# A minibinder against a RusA family nuclease

The target is a RusA family crossover junction endodeoxyribonuclease from *Faecalibaculum rodentium*. Its site is a stretch of strands bordered by loops and helices, met by the first two helices of a 65-residue binder.

Target sequence: MKKTKSANGLIEFTIPGKPPRATGQMRKAVRTARGVRFYDPPHVAAARKTLLEGVKVHAPEAPLEGPVKLSCTWAFEAQRKKDCGTWKVTRPDTDNMQKLLKDVMTLAGFWKDDAQVAMETCRKVWTDEPGIAISVELLN

Starting binder: MELTPRERSRRAFRRWLVRVLRSMVRRARADGLSSPADLERVGSRFYELFEADPPRLAAEVLARD

Predicted complex (target, then binder):
Amino acid sequence: MKKTKSANGLIEFTIPGKPPRATGQMRKAVRTARGVRFYDPPHVAAARKTLLEGVKVHAPEAPLEGPVKLSCTWAFEAQRKKDCGTWKVTRPDTDNMQKLLKDVMTLAGFWKDDAQVAMETCRKVWTDEPGIAISVELLN
Amino acid sequence: MELTPRERSRRAFRRWLVRVLRSMVRRARADGLSSPADLERVGSRFYELFEADPPRLAAEVLARD
Repeated sequence: MKKTKSANGLIEFTIPGKPPRATGQMRKAVRTARGVRFYDPPHVAAARKTLLEGVKVHAPEAPLEGPVKLSCTWAFEAQRKKDCGTWKVTRPDTDNMQKLLKDVMTLAGFWKDDAQVAMETCRKVWTDEPGIAISVELLN
Repeated sequence: MELTPRERSRRAFRRWLVRVLRSMVRRARADGLSSPADLERVGSRFYELFEADPPRLAAEVLARD
């Protein structure tokens, strides 16, 4: 009787507004007397803050347990109207986008460890309705 | 009457998807692509980009009224 797929086991939300374009991998290396040091660009820090603020209000009361499917569409504002509704094939790279997003979702309390994300998709598209569509589903 | 925060987020999520779909349809029509086959191709592209089923989404929009 309790074997129904619950809508409560699915979390769907958007982060409205222009998605950040920063990449988390564009650190600069500087040689020092003690070796190589890395600096985070300020726009990466701003992107992290924007994403964290956007996701934390949607975090479940307790971290999800078990395997998770994470599905994301990052919809960037197109500069040319003919590009709306097409794939975006420019930076940022999807792996960098997802690494940053999963880091902030871990901090927000969606799961204890992002290793729980057993399945993920990431779509990068042009739109005239910018935002990030995020779906989190337990795979049990 | 009262929606939970999760239900409110899901509604906003679907409304956003509806706005995107409507924008894609409007653009196709502006390009002279308005036949049933053209609009079916728009729906297929929408599914590819958002993993959302246009017929189900349309039904939810209609139920709003």

All structures and outcomes here are computed predictions, with no experiment behind them. Every replacement is made in the binder, and each trial starts from, and is compared with, the best design so far.

## Helix 1 and the edges of the site

Q: What follows from changing phenylalanine 13 to tyrosine, in helix 1?

A: Predicted binding stays about the same. Either ring rests against target Glu12, Phe13, Thr14 and Ala133, and the added hydroxyl finds no new partner.

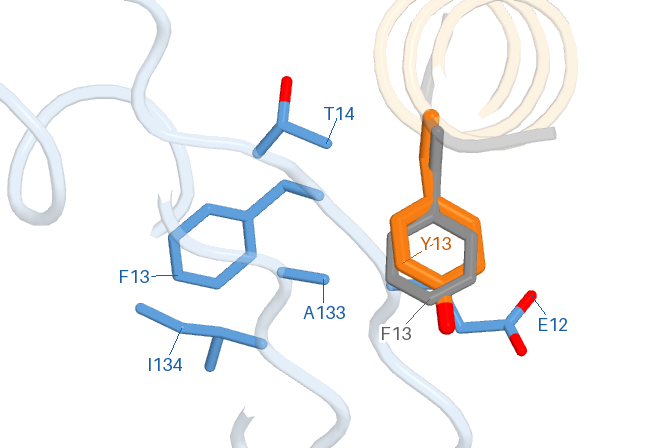
Phenylalanine 13 (gray) to tyrosine (orange), with target Glu12, Phe13, Thr14 and Ala133 in blue. Only one of the repeated predictions is pictured each time, with dashes for its possible hydrogen bonds; some don't hold up in repeat predictions, and the text doesn't count them.

Q: What about arginine 19 to lysine, further along helix 1?

A: Little change is predicted. Lysine still lies against target Glu129 but loses the salt bridge, which suggests that this charge pair contributes little.

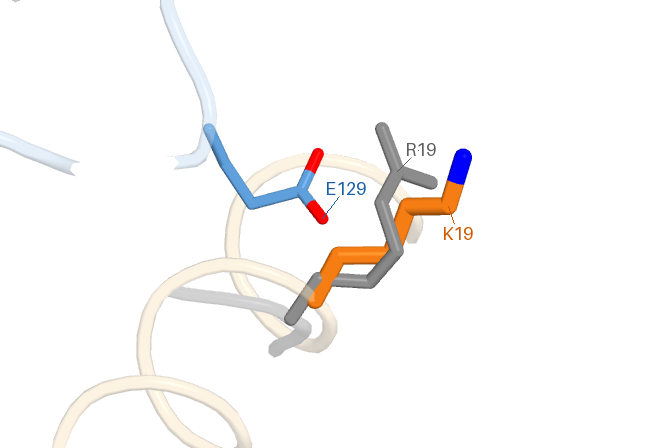
Arginine 19 to lysine, beside target Glu129.

Q: How does phenylalanine 13 to arginine fare, with tyrosine 47 to phenylalanine in helix 2?

A: Modelled binding holds level. Arg13 gives up target Thr14 and Ala133 and forms a salt bridge with target Glu12, while binder Arg14 loses its own. Binder Trp16 gains packing against target Glu129 and Pro130, so gains and losses may cancel. Position 47 has no lasting contact either way.

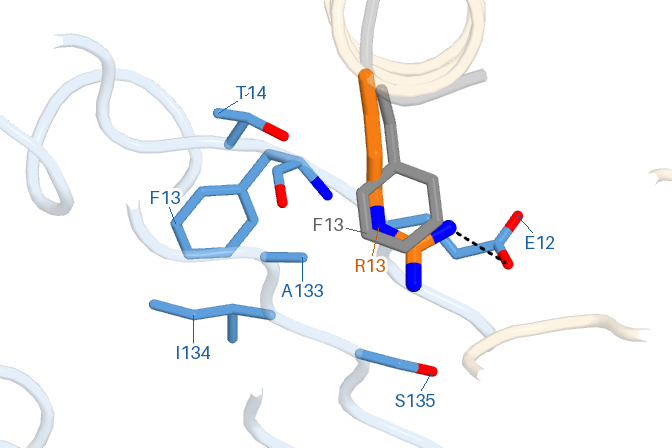
Phenylalanine 13 to arginine, near target Glu12, Phe13, Thr14 and Ala133.

Q: What comes of arginine 6 to leucine and arginine 27 to glutamine, at opposite ends of helix 1?

A: The prediction hardly moves. Leu6 keeps target Ile11 but cannot hydrogen-bond to the target's Asn8 backbone. Gln27 only grazes target Lys81 and Cys84, losing a hydrogen bond to the former and a salt bridge to target Asp128. These polar links appear dispensable.

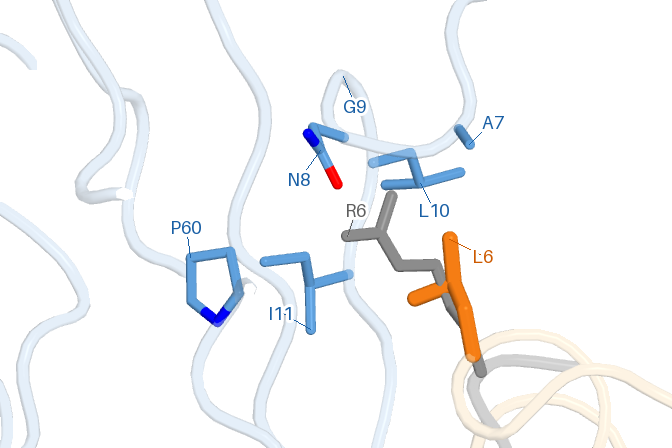
Arginine 6 to leucine, near target Asn8 and Ile11.

Q: And arginine 6 to tryptophan, with glutamate 51 to tryptophan in the loop after helix 2?

A: This pair is predicted to diminish binding. The original residues reach target Asn8 and Ile11 and form a salt bridge with target Arg123, whereas the variant cannot be placed reliably. The bulky rings may fit poorly, but neither can be blamed alone.

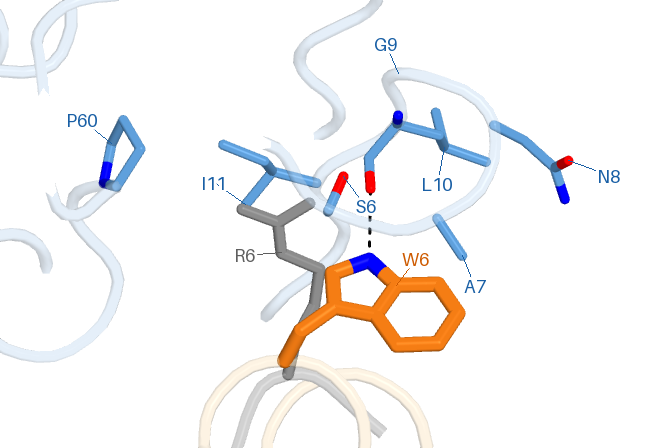
Arginine 6 to tryptophan, near target Asn8, Ile11 and Pro60.

## Helix 1 along the strands

Q: What does tryptophan 16 to tyrosine do, midway along helix 1?

A: It is predicted to boost binding greatly, and it is carried forward. Tyrosine keeps the packing against target Thr14, Gly131 and Ala133 and the hydrogen bond to the target's Glu129 backbone, and now also rests against that glutamate. Target Ala75 passes to binder Phe50, binder Glu51 gains a salt bridge with target Lys69, and binder Arg6 leaves target Ile11. The smaller ring may let both helices settle better.

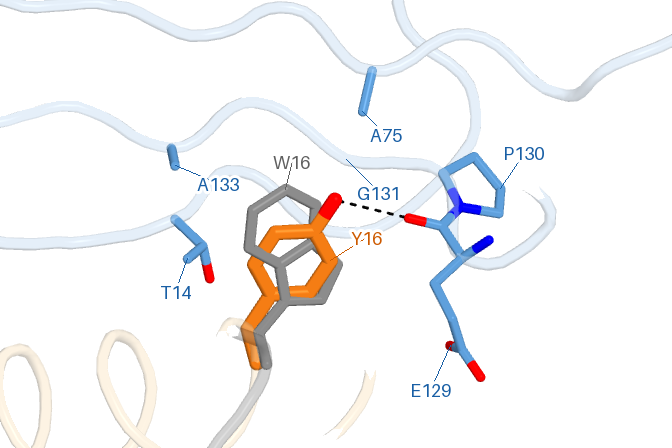
Tryptophan 16 to tyrosine, among target Thr14, Ala75, Glu129, Gly131 and Ala133.

Q: What about tyrosine 16 to alanine?

A: The replacement is expected to diminish binding sharply, and no dependable pose emerges. A methyl group can supply neither the ring's broad packing nor its hydrogen bond to target Glu129, a likely reason for the loss.

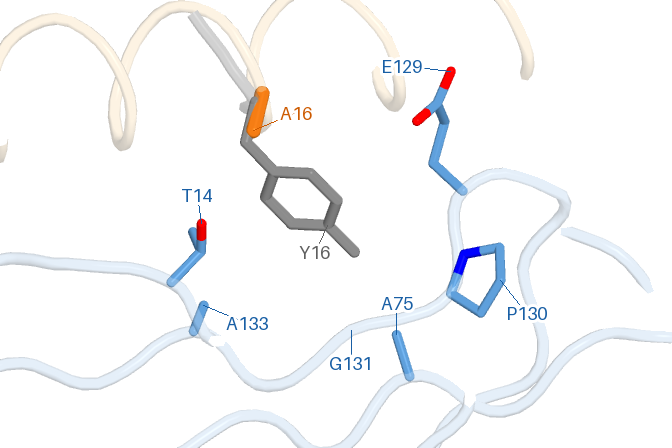
Tyrosine 16 to alanine, among target Thr14, Glu129, Gly131 and Ala133.

Q: How does serine 9 to leucine fare, earlier in the same helix?

A: It is predicted to diminish binding greatly, leaving the binder's placement uncertain. Serine hydrogen-bonds to target His58; leucine's side chain cannot, and may also be too large for the space.

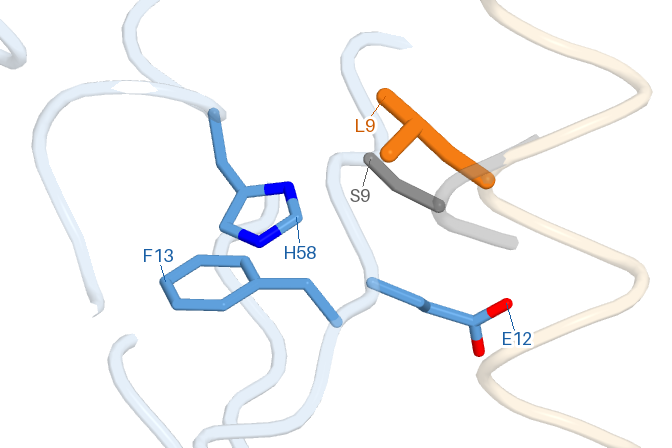
Serine 9 to leucine, near target Glu12, Phe13 and His58.

Q: What follows from arginine 11 to alanine in helix 1, with alanine 58 to methionine in helix 3?

A: Together they are predicted to boost binding, and both stay. Neither position holds a steady contact with the target, before or after. Binder Arg6 regains target Ile11, but the contacts do not clearly explain the gain.

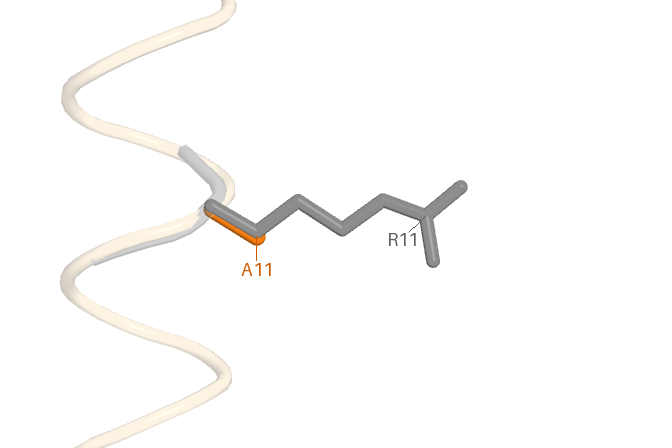
Arginine 11 to alanine, with no target residue close enough to draw.

Q: And phenylalanine 13 to asparagine, with arginine 64 to serine in helix 3?

A: Computed binding is much the same. Asn13 still meets target Glu12 and Phe13, and its hydrogen bond to target Thr14 may offset lost packing, including that of binder positions 13 and 16 against target Ala133. Position 64 stays out of the interface.

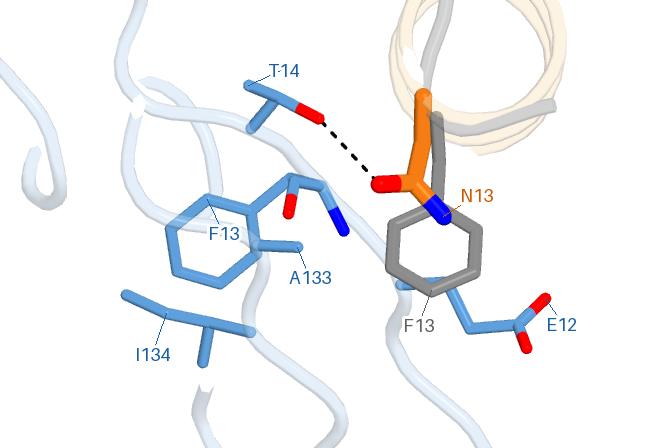
Phenylalanine 13 to asparagine, near target Glu12, Phe13, Thr14 and Ala133.

## Helix 2, its loop and the flanks of helix 1

Q: What happens with glutamate 48 to serine and phenylalanine 50 to leucine, both in helix 2?

A: They are predicted to diminish binding severely. Glu48 lies against target Trp87 and makes a backbone hydrogen bond to target Arg123, while Phe50 covers target Thr73 and Ala75. Neither new residue keeps a stable contact. The binder shifts, gaining contacts early in helix 1 but losing others with target Cys84, Asp128 and Glu129. This end of helix 2 may therefore set the orientation.

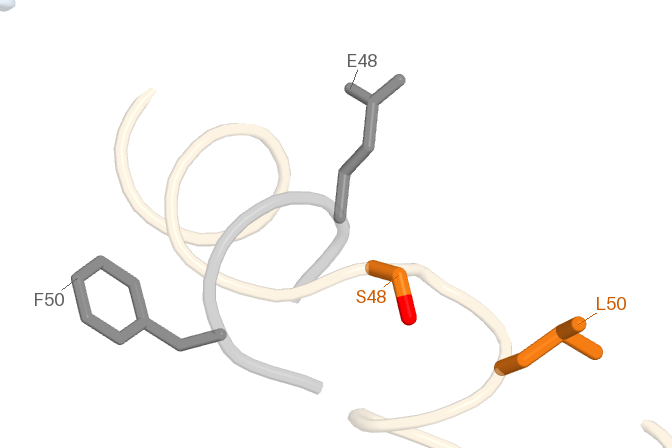
Glutamate 48 to serine and phenylalanine 50 to leucine, with the old binder laid onto the new pose and no target residue near enough to draw.

Q: What about glutamate 48 to aspartate, with glutamate 51 to glutamine?

A: Predicted binding is essentially unchanged. Asp48 only brushes target Arg123, and Gln51 loses the salt bridges to target Lys69 and Arg123. Those bridges seem optional, and keeping a negative charge at 48 may matter more than its exact contacts.

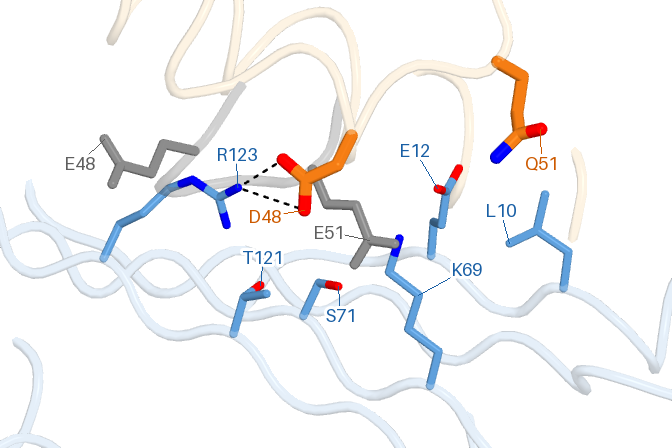
Glutamate 48 to aspartate and glutamate 51 to glutamine, with the old binder laid onto the new pose near target Lys69, Thr121 and Arg123.

Q: How do alanine 12 to glutamate in helix 1 and proline 55 to serine in helix 3 fare?

A: The pair is expected to boost binding and is carried forward. Binder Glu12 skims target Thr14, as alanine does, and now also target His58; position 55 has no lasting contact. Such light touches do not explain the gain, and neither replacement can take sole credit.

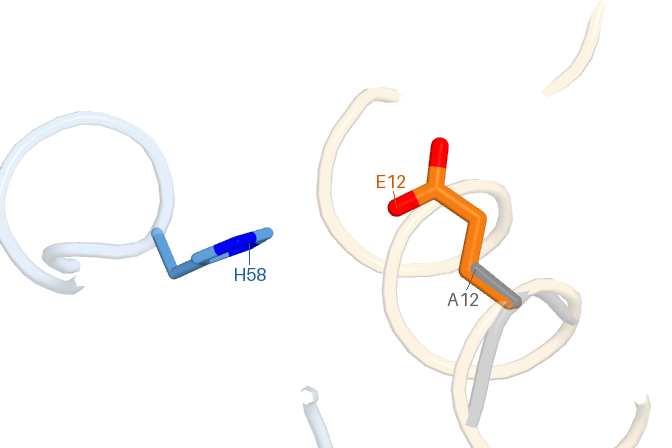
Alanine 12 to glutamate, beside target His58.

Q: What comes of arginine 6 to glutamine with phenylalanine 13 to glycine?

A: They are predicted to diminish binding. Gln6 loses arginine's hydrogen bonds to the target's Ala7 and Asn8 backbone and its packing on target Asn8 and Ile11, merely grazing target Pro60. Gly13 retains only faint contact with target Phe13 and Thr14. Since other replacements at both positions are tolerated, the missing side chain or glycine's flexibility may matter, though this trial cannot isolate either.

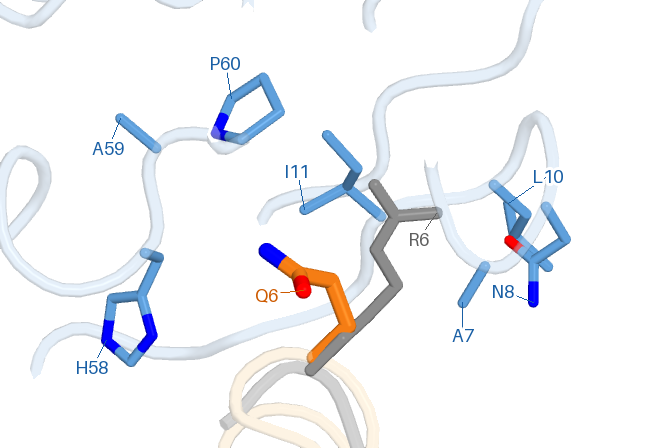
Arginine 6 to glutamine, near target Ala7, Asn8, Ile11 and Pro60.

Q: And arginine 27 to glutamine, paired with glutamate 51 to glutamine?

A: Modelled binding stays about level. Position 27 trades packing on target Cys84 for a hydrogen bond to the target's Lys81 backbone. Gln51 still touches target Arg123 but loses the salt bridges and a hydrogen bond to target Thr121. Binder Glu48 also loses its contacts, again suggesting that they are not essential in themselves.

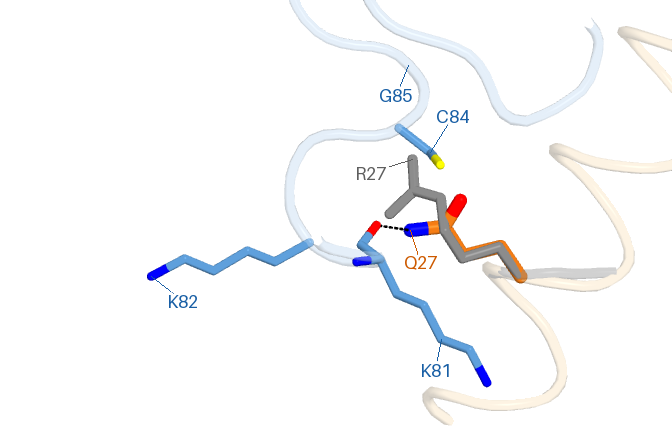
Arginine 27 to glutamine, near target Lys81 and Cys84.

Q: What does glutamate 48 to arginine do alone?

A: It is predicted to diminish binding greatly. The contacts with target Trp87 and Arg123 vanish and the binder shifts, drawing its Tyr16 away from target Pro130. Repulsion from target Arg123 is a plausible cause, consistent with aspartate being tolerated here.

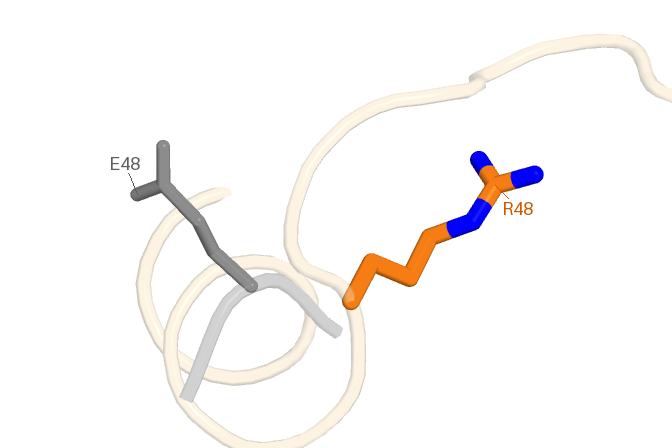
Glutamate 48 to arginine, with the old binder laid onto the new pose and no target residue within drawing range.

Q: What follows from arginine 6 to tyrosine with tyrosine 16 to leucine?

A: The pair is expected to diminish binding sharply, with no trustworthy pose. Leucine lacks the flat ring that covers target Thr14, Pro130, Gly131 and Ala133, and has no hydroxyl for the target's Glu129 backbone. That fits the alanine result, though replacing Arg6 may contribute.

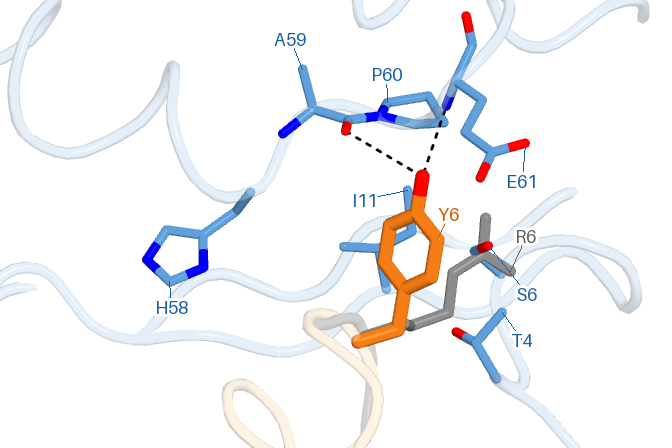
Arginine 6 to tyrosine, near target Ile11, His58 and Pro60.

## The whole interface

The best design overall carries Ala11, Glu12, Tyr16, Ser55 and Met58. Together these replacements are predicted to boost binding greatly over the start, and the interface is modelled with confidence.

Final binder: MELTPRERSRAEFRRYLVRVLRSMVRRARADGLSSPADLERVGSRFYELFEADPSRLMAEVLARD

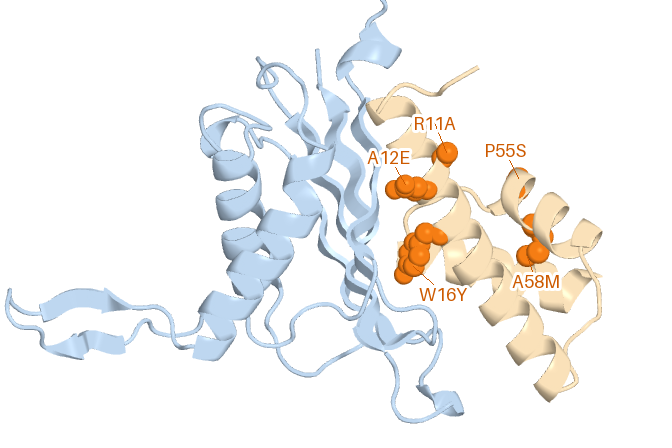
The final complex, with the target pale blue, the binder pale orange and the changed side chains as orange spheres.

On binder helix 1, the predictions favor tyrosine at 16, ahead of tryptophan, to pack by target Thr14 and Ala133 and hydrogen-bond to the target's Glu129 backbone. They also favor a small, polar serine at 9, facing target His58. On helix 2, they favor an acidic residue at 48 near target Arg123. Binder Leu49 and Phe50 supply hydrophobic packing around target Thr73, Trp87 and Val125, though neither is tested alone.

Binder positions 6, 13, 19, 27 and 51 accept some variety, and several salt bridges appear expendable. The predictions argue against losing the ring at 16, placing leucine at 9 or reversing the charge at 48. On the weaker evidence of paired replacements, they also discourage aromatics at 6, tryptophan at 51, glycine at 13, and serine at 48 with leucine at 50.